Scientist: The target is a DUF2147 domain-containing protein from Moraxella, possibly just one domain of it: MRLMTKFIAATAGLTLASMAFAADPIVGNWQMSENGQPKAVVKITESGGKFSGVVISGQTEKAKQYVGKTVILNAENLGGGKYKGKAKDPRWGIIPAVNADITLNGNKLTLKTLKGSQVLTRK

The starting binder is a 117-residue nanobody: EVQLVESGGGLVQPGGSLTLSCAASGFTVSDGDIAWYRQAPGKKRELVAFIFGPRNRDYMDSVKGRFTISRDNAKNSVYLQMNSLRAEDTAVYYCAASEEGSASTSWGQGTLVTVSS

Structure prediction before any mutation:
């Protein structure tokens, strides 16, 4: 069997496979800071076309307690650097995950909820 | 020490209204998050409504348009106005609070709401 023949015969499959392997620019490690102080690093990953964010490290003793917590849930790419999903700050004692509007602009990620706004920067 | 005291529960007919109150001490209601939860017999406690920040509020879907959460900072109190009550709203209603930035929670002892003909 010739490799060139399989490549040509799977031209539609190649285009589909190429689209399936493209990484979304939101994927990666993001630094969360408050009042200029580094607090936590959030890792955003993709699964099944949706994105989740997990705290992977903390720069404060409090933030270290939240390593492993999911803080961005089921986000979907809306195009134009906009995403929609849910967010939960692990410091919310009684408030559940709430709707989040997410904007990606270069190396800045803005997470906006009814509780307020957070800006994260790409690491 | 934080204390939350609920009041205003009672027996009401379907379609009726009640106002629940949650008076706080040891906690300033403007400095944190406050929620109403409810628990019907044999069911898990569920979130009903919550308020956080100056004007942000949200509700479970089944009570949207019927229930309103509000805050009176001068009285250090939170209210749940319940309108168009239904039999499925029968439950013990709890006020819960958490300081901003804290996972720690405080609960009141509850007030019973019974919606029955």
């Amino acid at each position: 069997m010739r490799l060139m023949t399989k490549f040509i015969a799977a031209t539609a499959g190649l285009t589909l496979a190429s689209m399936a392997f493209a990484a979304d620019p939101i994927v990666g490690n993001w630094q969360m800071s408050e009042n200029g102080q580094p607090k936590a690093v959030v890792k955003i990953t993709e699964s099944g076309g949706k994105f989740s964010g997990v705290v992977i490290s903390g720069q404060t003793e409090k933030a270290k307690q939240y390593v492993g917590k999911t803080v961005i849930l089921n986000a979907e790419n809306l195009g134009g650097g906009k995403y929609k999903g849910k967010a939960k700050d692990p410091r919310w004692g009684i408030i559940p995950a709430v709707n989040a509007d997410i904007t990606l602009n270069g190396n800045k990620l803005t997470l906006k909820t009814l509780k307020g706004s957070q800006v994260l920067t790409r690491k | 020490e934080v204390q939350l005291v609920e009041s205003g529960g009672g027996l009401v007919q379907p379609g009726g209204s009640l106002t629940l109150s949650c008076a706080a001490s040891g906690f300033t209601v403007s400095d944190g998050d406050i929620a109403w939860y409810r628990q019907a017999p044999g069911k898990k406690r569920e979130l009903v409504a919550f308020i956080f920040g100056p004007r942000n509020r949200d509700y479970m879907d089944s009570v949207k348009g019927r229930f309103t959460i509000s805050r009176d900072n001068a009285k250090n109190s939170v209210y749940l106005q319940m309108n168009s009550l239904r039999a499925e709203d029968t439950a013990v209603y709890y006020c819960a609070a958490s300081e901003e930035g804290s996972a720690s929670t405080s609960w009141g002892q509850g007030t019973l709401v019974t919606v029955s003909s």

What is the site like?

Colleague: The target presents Lys62, Tyr66, Arg91 and Trp92 on helices, Val98 and Gly116 on strands, and Ile94, Ile95, Pro96, Leu114 and Lys115 in loops, mixing hydrophobic surface with positive charge. Numbering runs sequentially along each chain, without an antibody scheme. All structures and binding effects here are computed rather than measured.

Scientist: The first round is P54N, in the binder's CDR2. What happens?

Colleague: The starting design cannot be placed reliably on the target, so Pro54 has no contacts to cite. The change is predicted to be advantageous and gives us the parent, the best design so far, on which the next change is made. Asn54 hydrogen-bonds to the backbone of target Leu114 and Lys115. Unlike proline, asparagine can donate hydrogen bonds, which probably anchors the loop.

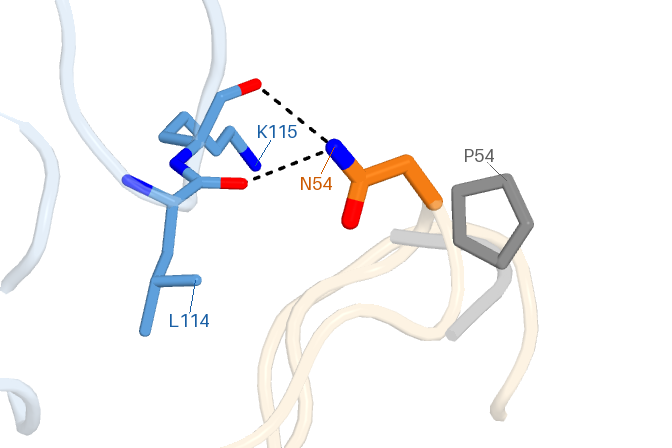
P54N beside target Leu114 and Lys115, with the old side chain gray, the new one orange and target residues blue. In every panel, a dashed line is a polar contact in that particular model; a bond that most other predictions lack is treated as absent in the text.

Scientist: What about D33I+R57F?

Colleague: Asp33 in CDR1 rests against target Ile95 and forms a salt bridge with Lys115, while Arg57 in CDR2 grazes target Leu114. The variant is far less likely to bind, by the model, and is dropped. No dependable complex emerges. Losing the charge pair is a plausible cause, but the two changes cannot be separated.

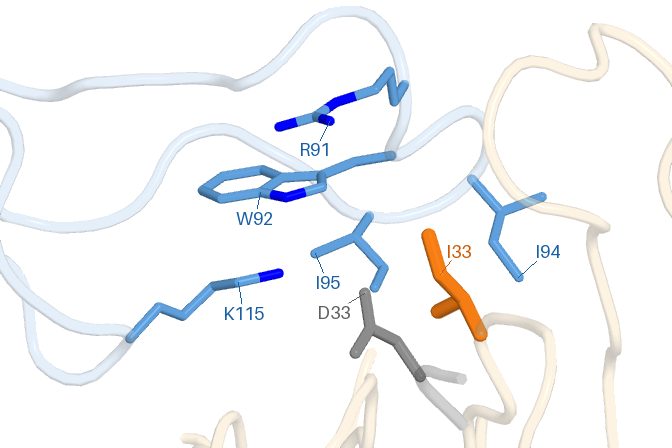
D33I with target Arg91, Trp92, Ile94, Ile95 and Lys115.

Scientist: And S98V, in CDR3?

Colleague: The binder's Ser98 lies against target Ile94. Replacing it is expected to help greatly, and this becomes the parent. The valine contacts both Trp92 and Ile94 of the target, whose nonpolar surfaces probably suit it better than a hydroxyl. Elsewhere, binder Tyr37, Phe50 and Phe52 gain contacts with target Ile94, Pro96 and Val98, respectively, suggesting that the whole face settles more closely.

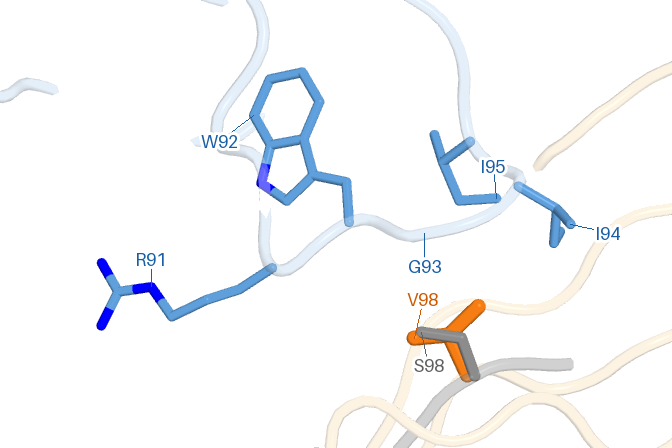
S98V with target Arg91, Trp92, Gly93, Ile94 and Ile95.

Scientist: How does G53D+S102T fare?

Colleague: Neither Gly53 in CDR2 nor Ser102 in CDR3 keeps a consistent contact with the target. The variant is predicted to bind more tightly, so both changes are kept. Asp53 forms a salt bridge with target Lys115, while Thr102 only brushes target Lys62. The new charge pair looks the likelier contributor, though neither change is tried alone.

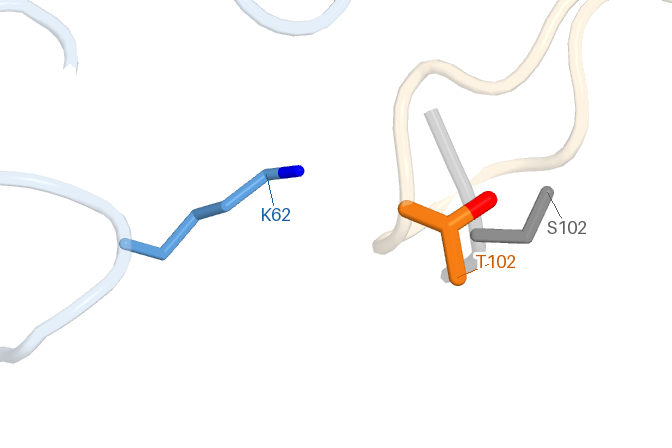
S102T beside target Lys62.

Scientist: What does E100I do?

Colleague: Glu100 in CDR3 has no steady partner on the target in this parent. The change is predicted to be severely damaging and is set aside. The model can no longer place the binder with confidence, and the glutamate's contacts do not explain why.

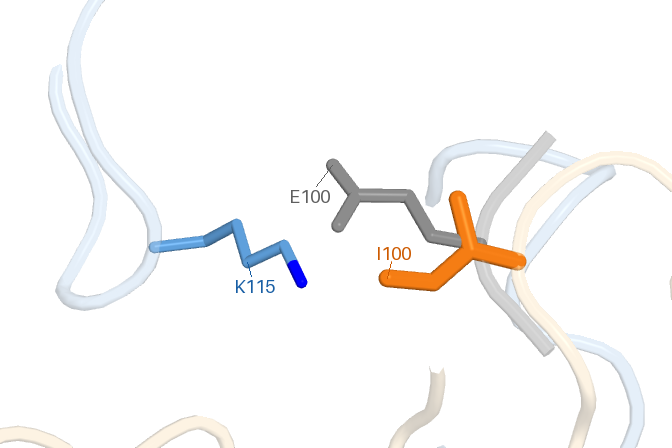
E100I beside target Lys115.

Scientist: What about N54I+N56W, both in CDR2?

Colleague: Asn54 hydrogen-bonds to the target backbone at Leu114 and Lys115, and Asn56 both bonds to the backbone of Leu114 and leans on that residue. The pair is expected to hurt badly, so the asparagines stay. The variant finds no reliable position. It may miss the small amides that fasten this loop, or lack room for tryptophan.

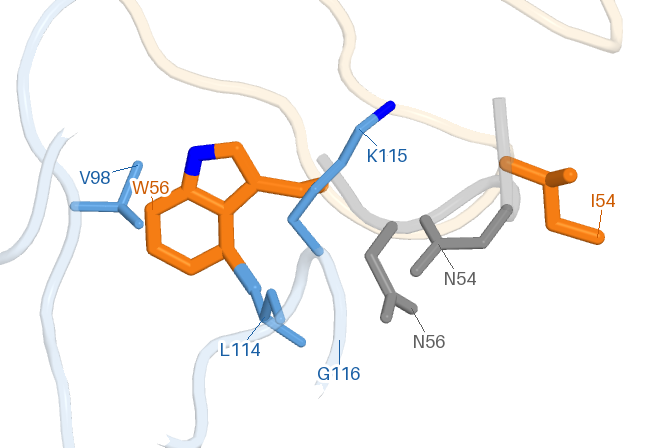
N54I+N56W with target Val98, Leu114, Lys115 and Gly116.

Scientist: And F52Q, in the same loop?

Colleague: Phe52 nestles among target Trp92, Ile95, Val98, Leu114 and Lys115. With glutamine, predicted binding is much weaker, and the parent stands. The complex becomes uncertain, presumably because a flexible polar amide cannot replace a broad ring in these largely hydrophobic surroundings.

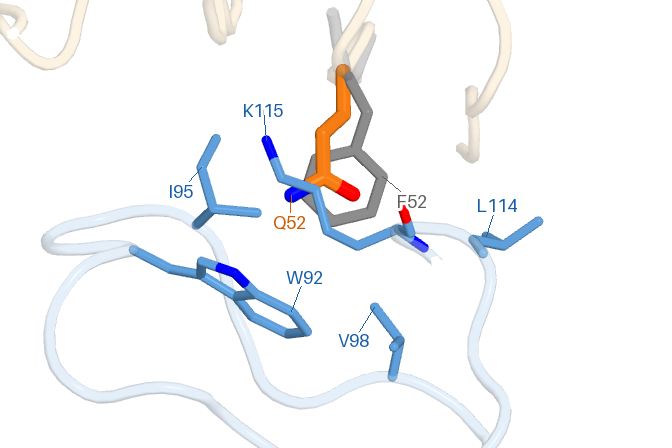
F52Q laid onto the earlier design's pose, with target Trp92, Ile95, Val98, Leu114 and Lys115.

Scientist: How does T102E compare with the parent?

Colleague: Thr102 makes only glancing contact with target Lys62. Glutamate is predicted to be tolerated, with no clear gain, so threonine stays. Glu102 just reaches target Arg91 without forming a salt bridge, and binder Ala103 loses its contact with that arginine. Merely putting an acid near a base seems insufficient.

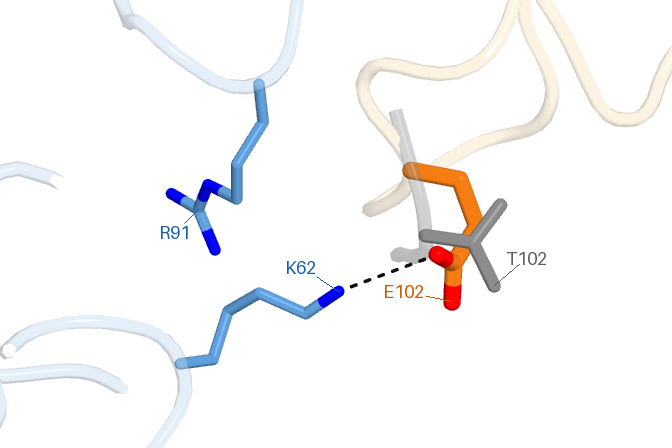
T102E with target Lys62 and Arg91.

Scientist: What comes of D33E?

Colleague: Asp33 contacts target Ile95 and pairs with target Lys115. By the model, the glutamate version is far less likely to bind, and it is discarded. Glu33 keeps both interactions, but CDR2 suffers: Phe52 loses target Val98, Asp53 its salt bridge to Lys115, and Asn54 its bond to the Leu114 backbone. The extra methylene probably shifts the binder, so length matters as well as charge.

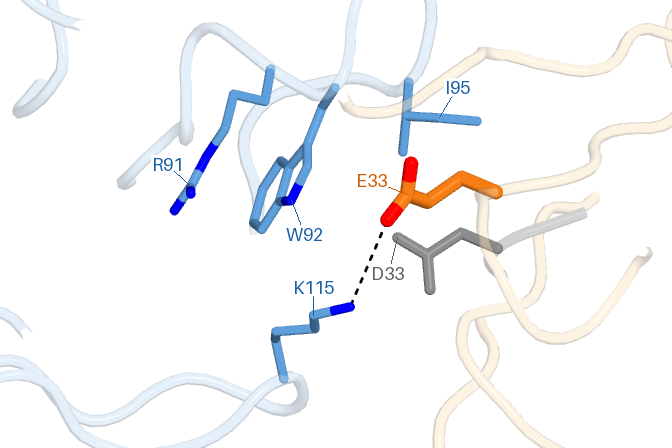
D33E with target Arg91, Trp92, Ile95 and Lys115.

Scientist: The next round is R57S+G101E. What follows?

Colleague: Arg57 skims target Leu114, and Gly101 in CDR3 skims target Lys62. Together the changes are predicted to be advantageous, and both enter the parent. Ser57 still has only marginal contact with Leu114, while Glu101 makes a backbone hydrogen bond to Lys62. Binder Glu100 also gains a salt bridge with target Lys115. CDR3 may be better seated, although the credit belongs to the pair.

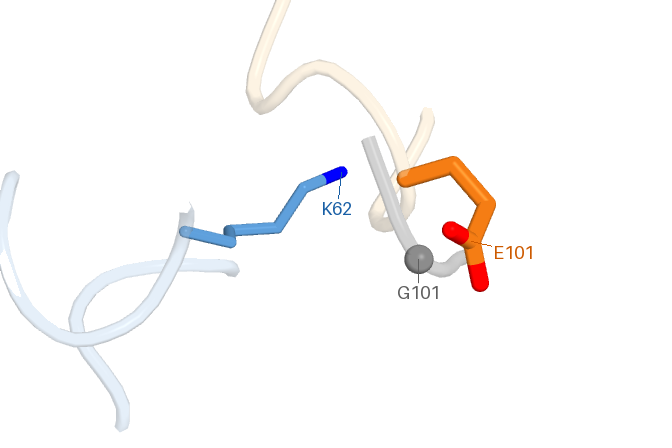
G101E beside target Lys62.

Scientist: And F52V+S57Y?

Colleague: Phe52 spans target Trp92, Ile95, Val98, Leu114 and Lys115, whereas Ser57 hardly meets Leu114. This combination is expected to hurt severely and is not kept. No trustworthy arrangement is found. Valine is hydrophobic but probably too small to stand in for the ring, and the tyrosine may add trouble of its own.

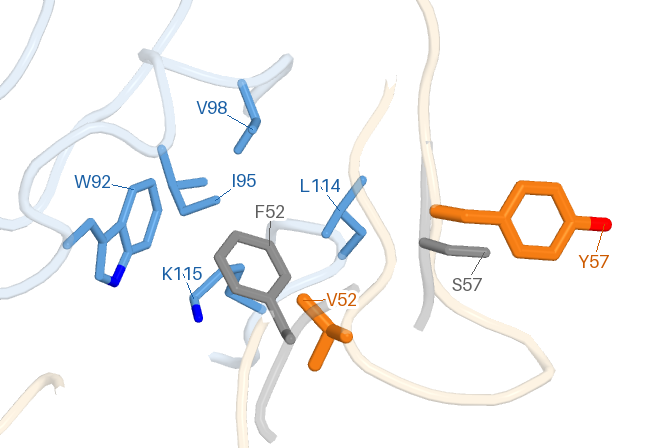
F52V+S57Y with target Trp92, Ile95, Val98, Leu114 and Lys115.

Scientist: What about V98S+E100S?

Colleague: The binder's Val98 sits against target Trp92 and Ile94, and Glu100 now pairs with target Lys115. The variant is predicted to bind more weakly, so the parent is unchanged. Ser98 hydrogen-bonds to the backbone of Trp92 and Ile94, while Ser100 lightly touches target Arg91. Those bonds apparently fail to repay the combined loss of nonpolar contact and the salt bridge.

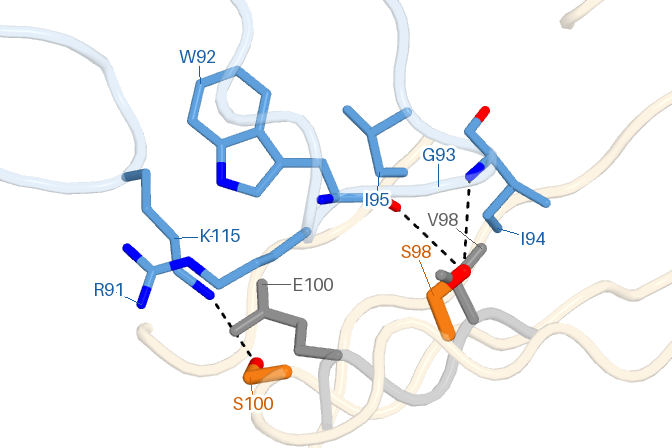
V98S+E100S with target Arg91, Trp92, Gly93, Ile94, Ile95 and Lys115.

Scientist: How does F52S turn out?

Colleague: The ring of Phe52 links the target's Trp92, Ile95 and Val98 with its Leu114 and Lys115. Serine is predicted to be highly damaging, and phenylalanine stays. Ser52 retains only faint contact with Leu114 and Lys115. Binder Asp33 gains contact with that lysine, but Asp53 loses its salt bridge to it. All the replacements tried here suggest a need for a large hydrophobic side chain.

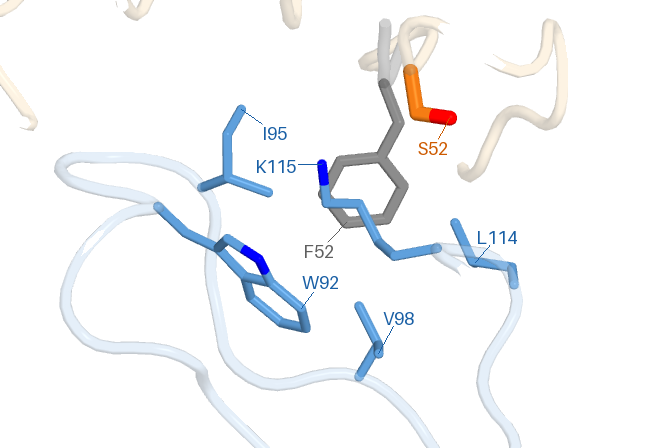
F52S with target Trp92, Ile95, Val98, Leu114 and Lys115.

Scientist: And I34M, in CDR1?

Colleague: Ile34 scarcely reaches target Ile95. The model finds the variant about as likely to bind as the parent, which is retained. Met34 makes the same marginal contact, so this swap between hydrophobic residues probably alters little that the target meets.

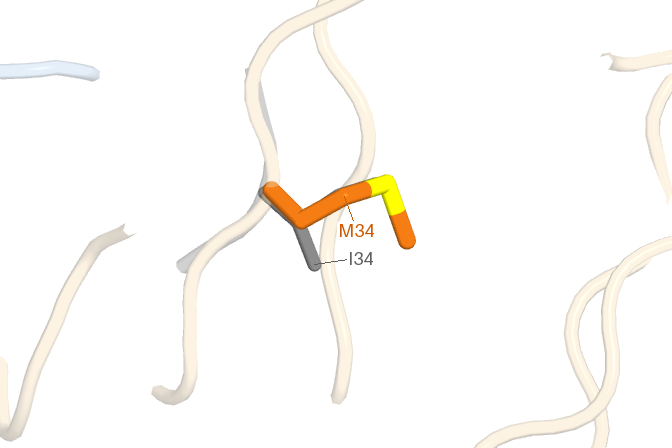
I34M, with no target residue close enough to be drawn.

Scientist: What happens with V98Q+E100Q?

Colleague: Binder Val98 again starts against target Trp92 and Ile94, with Glu100 bridging to target Lys115. The pair is predicted to be tolerated, but brings no advantage and is not adopted. Gln98 keeps contact with Trp92 and hydrogen-bonds to the target backbone at Arg91 and Ile94. Gln100 only brushes Arg91, Trp92 and Lys115. Glutamine at 98, being longer than serine, may manage polar bonds while still covering the tryptophan.

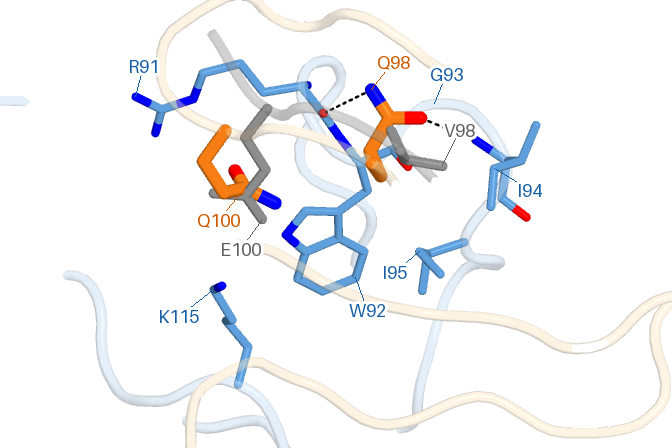
V98Q+E100Q with target Arg91, Trp92, Gly93, Ile94, Ile95 and Lys115.

Scientist: What does E100I do on the current parent?

Colleague: Here Glu100 has its salt bridge with target Lys115. The variant is predicted to bind more tightly and becomes the parent. Ile100 merely grazes the lysine, so the contacts do not explain the gain, though the bridge is evidently dispensable. The same change is expected to hurt badly on the earlier parent, which differs only by R57S+G101E. Its effect therefore seems to depend on one or both of those changes.

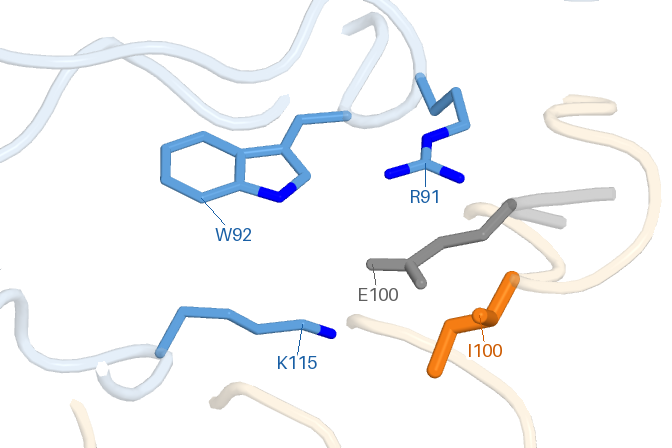
E100I with target Arg91, Trp92 and Lys115.

Scientist: And T105N, in CDR3?

Colleague: Thr105 presses against target Ile94. Asparagine is expected to hurt, so threonine remains. Asn105 makes only slight contact with target Gly93 and Ile94. Threonine's branched shape and methyl group probably fit the isoleucine better than an amide does.

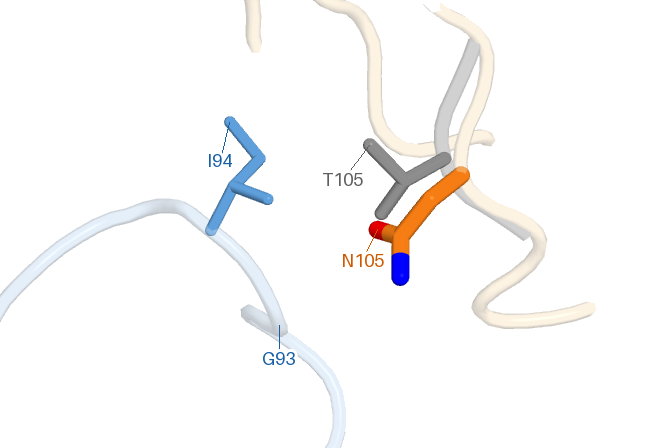
T105N with target Gly93 and Ile94.

Scientist: Which design is best overall?

Colleague: The one carrying G53D+P54N+R57S+S98V+E100I+G101E+S102T. By the model, it is far more likely to bind than the starting design, and its interface is predicted with confidence.

Its sequence is: EVQLVESGGGLVQPGGSLTLSCAASGFTVSDGDIAWYRQAPGKKRELVAFIFDNRNSDYMDSVKGRFTISRDNAKNSVYLQMNSLRAEDTAVYYCAAVEIETASTSWGQGTLVTVSS

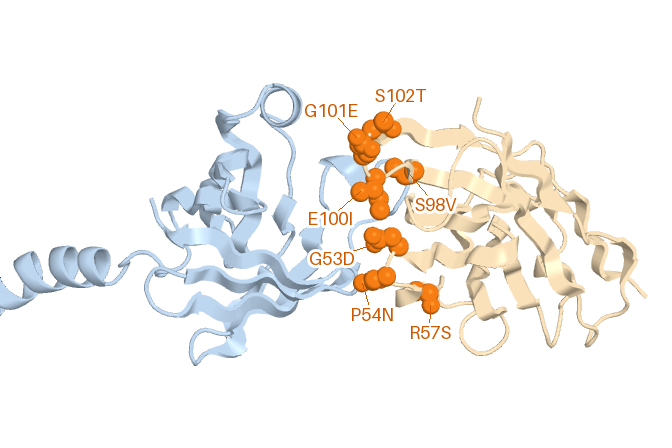
The whole final complex, with the target pale blue, the binder pale orange and side chains that differ from the start as orange spheres.

Scientist: So what does this target want from a binder?

Colleague: The predictions favor a hydrophobic center with well-placed polar contacts around it. Binder position 52 wants a large ring, with Phe50 and Leu47 extending the cover to target Pro96. Target Ile94 is surrounded by binder Tyr37, Ala96, Val98, Thr105 and Trp107, so framework residues take part too. Valine is favored at binder position 98, where reaching target Trp92 seems useful, and threonine at 105.

At target Lys115, the predictions favor short acids at binder positions 33 and 53. Asparagines at 54 and 56 hold that loop's backbone, and Asp58 lies against target Leu114. In CDR3, Glu101 and Ala103 meet target Lys62 and Arg91, and isoleucine at 100 is favored only alongside Ser57 and Glu101.

They argue against shrinking binder Phe52, lengthening Asp33, exchanging both asparagines for hydrophobic residues, putting serines at both 98 and 100, or placing asparagine at 105. Positions 34 and 102, which hardly meet the target, appear more forgiving.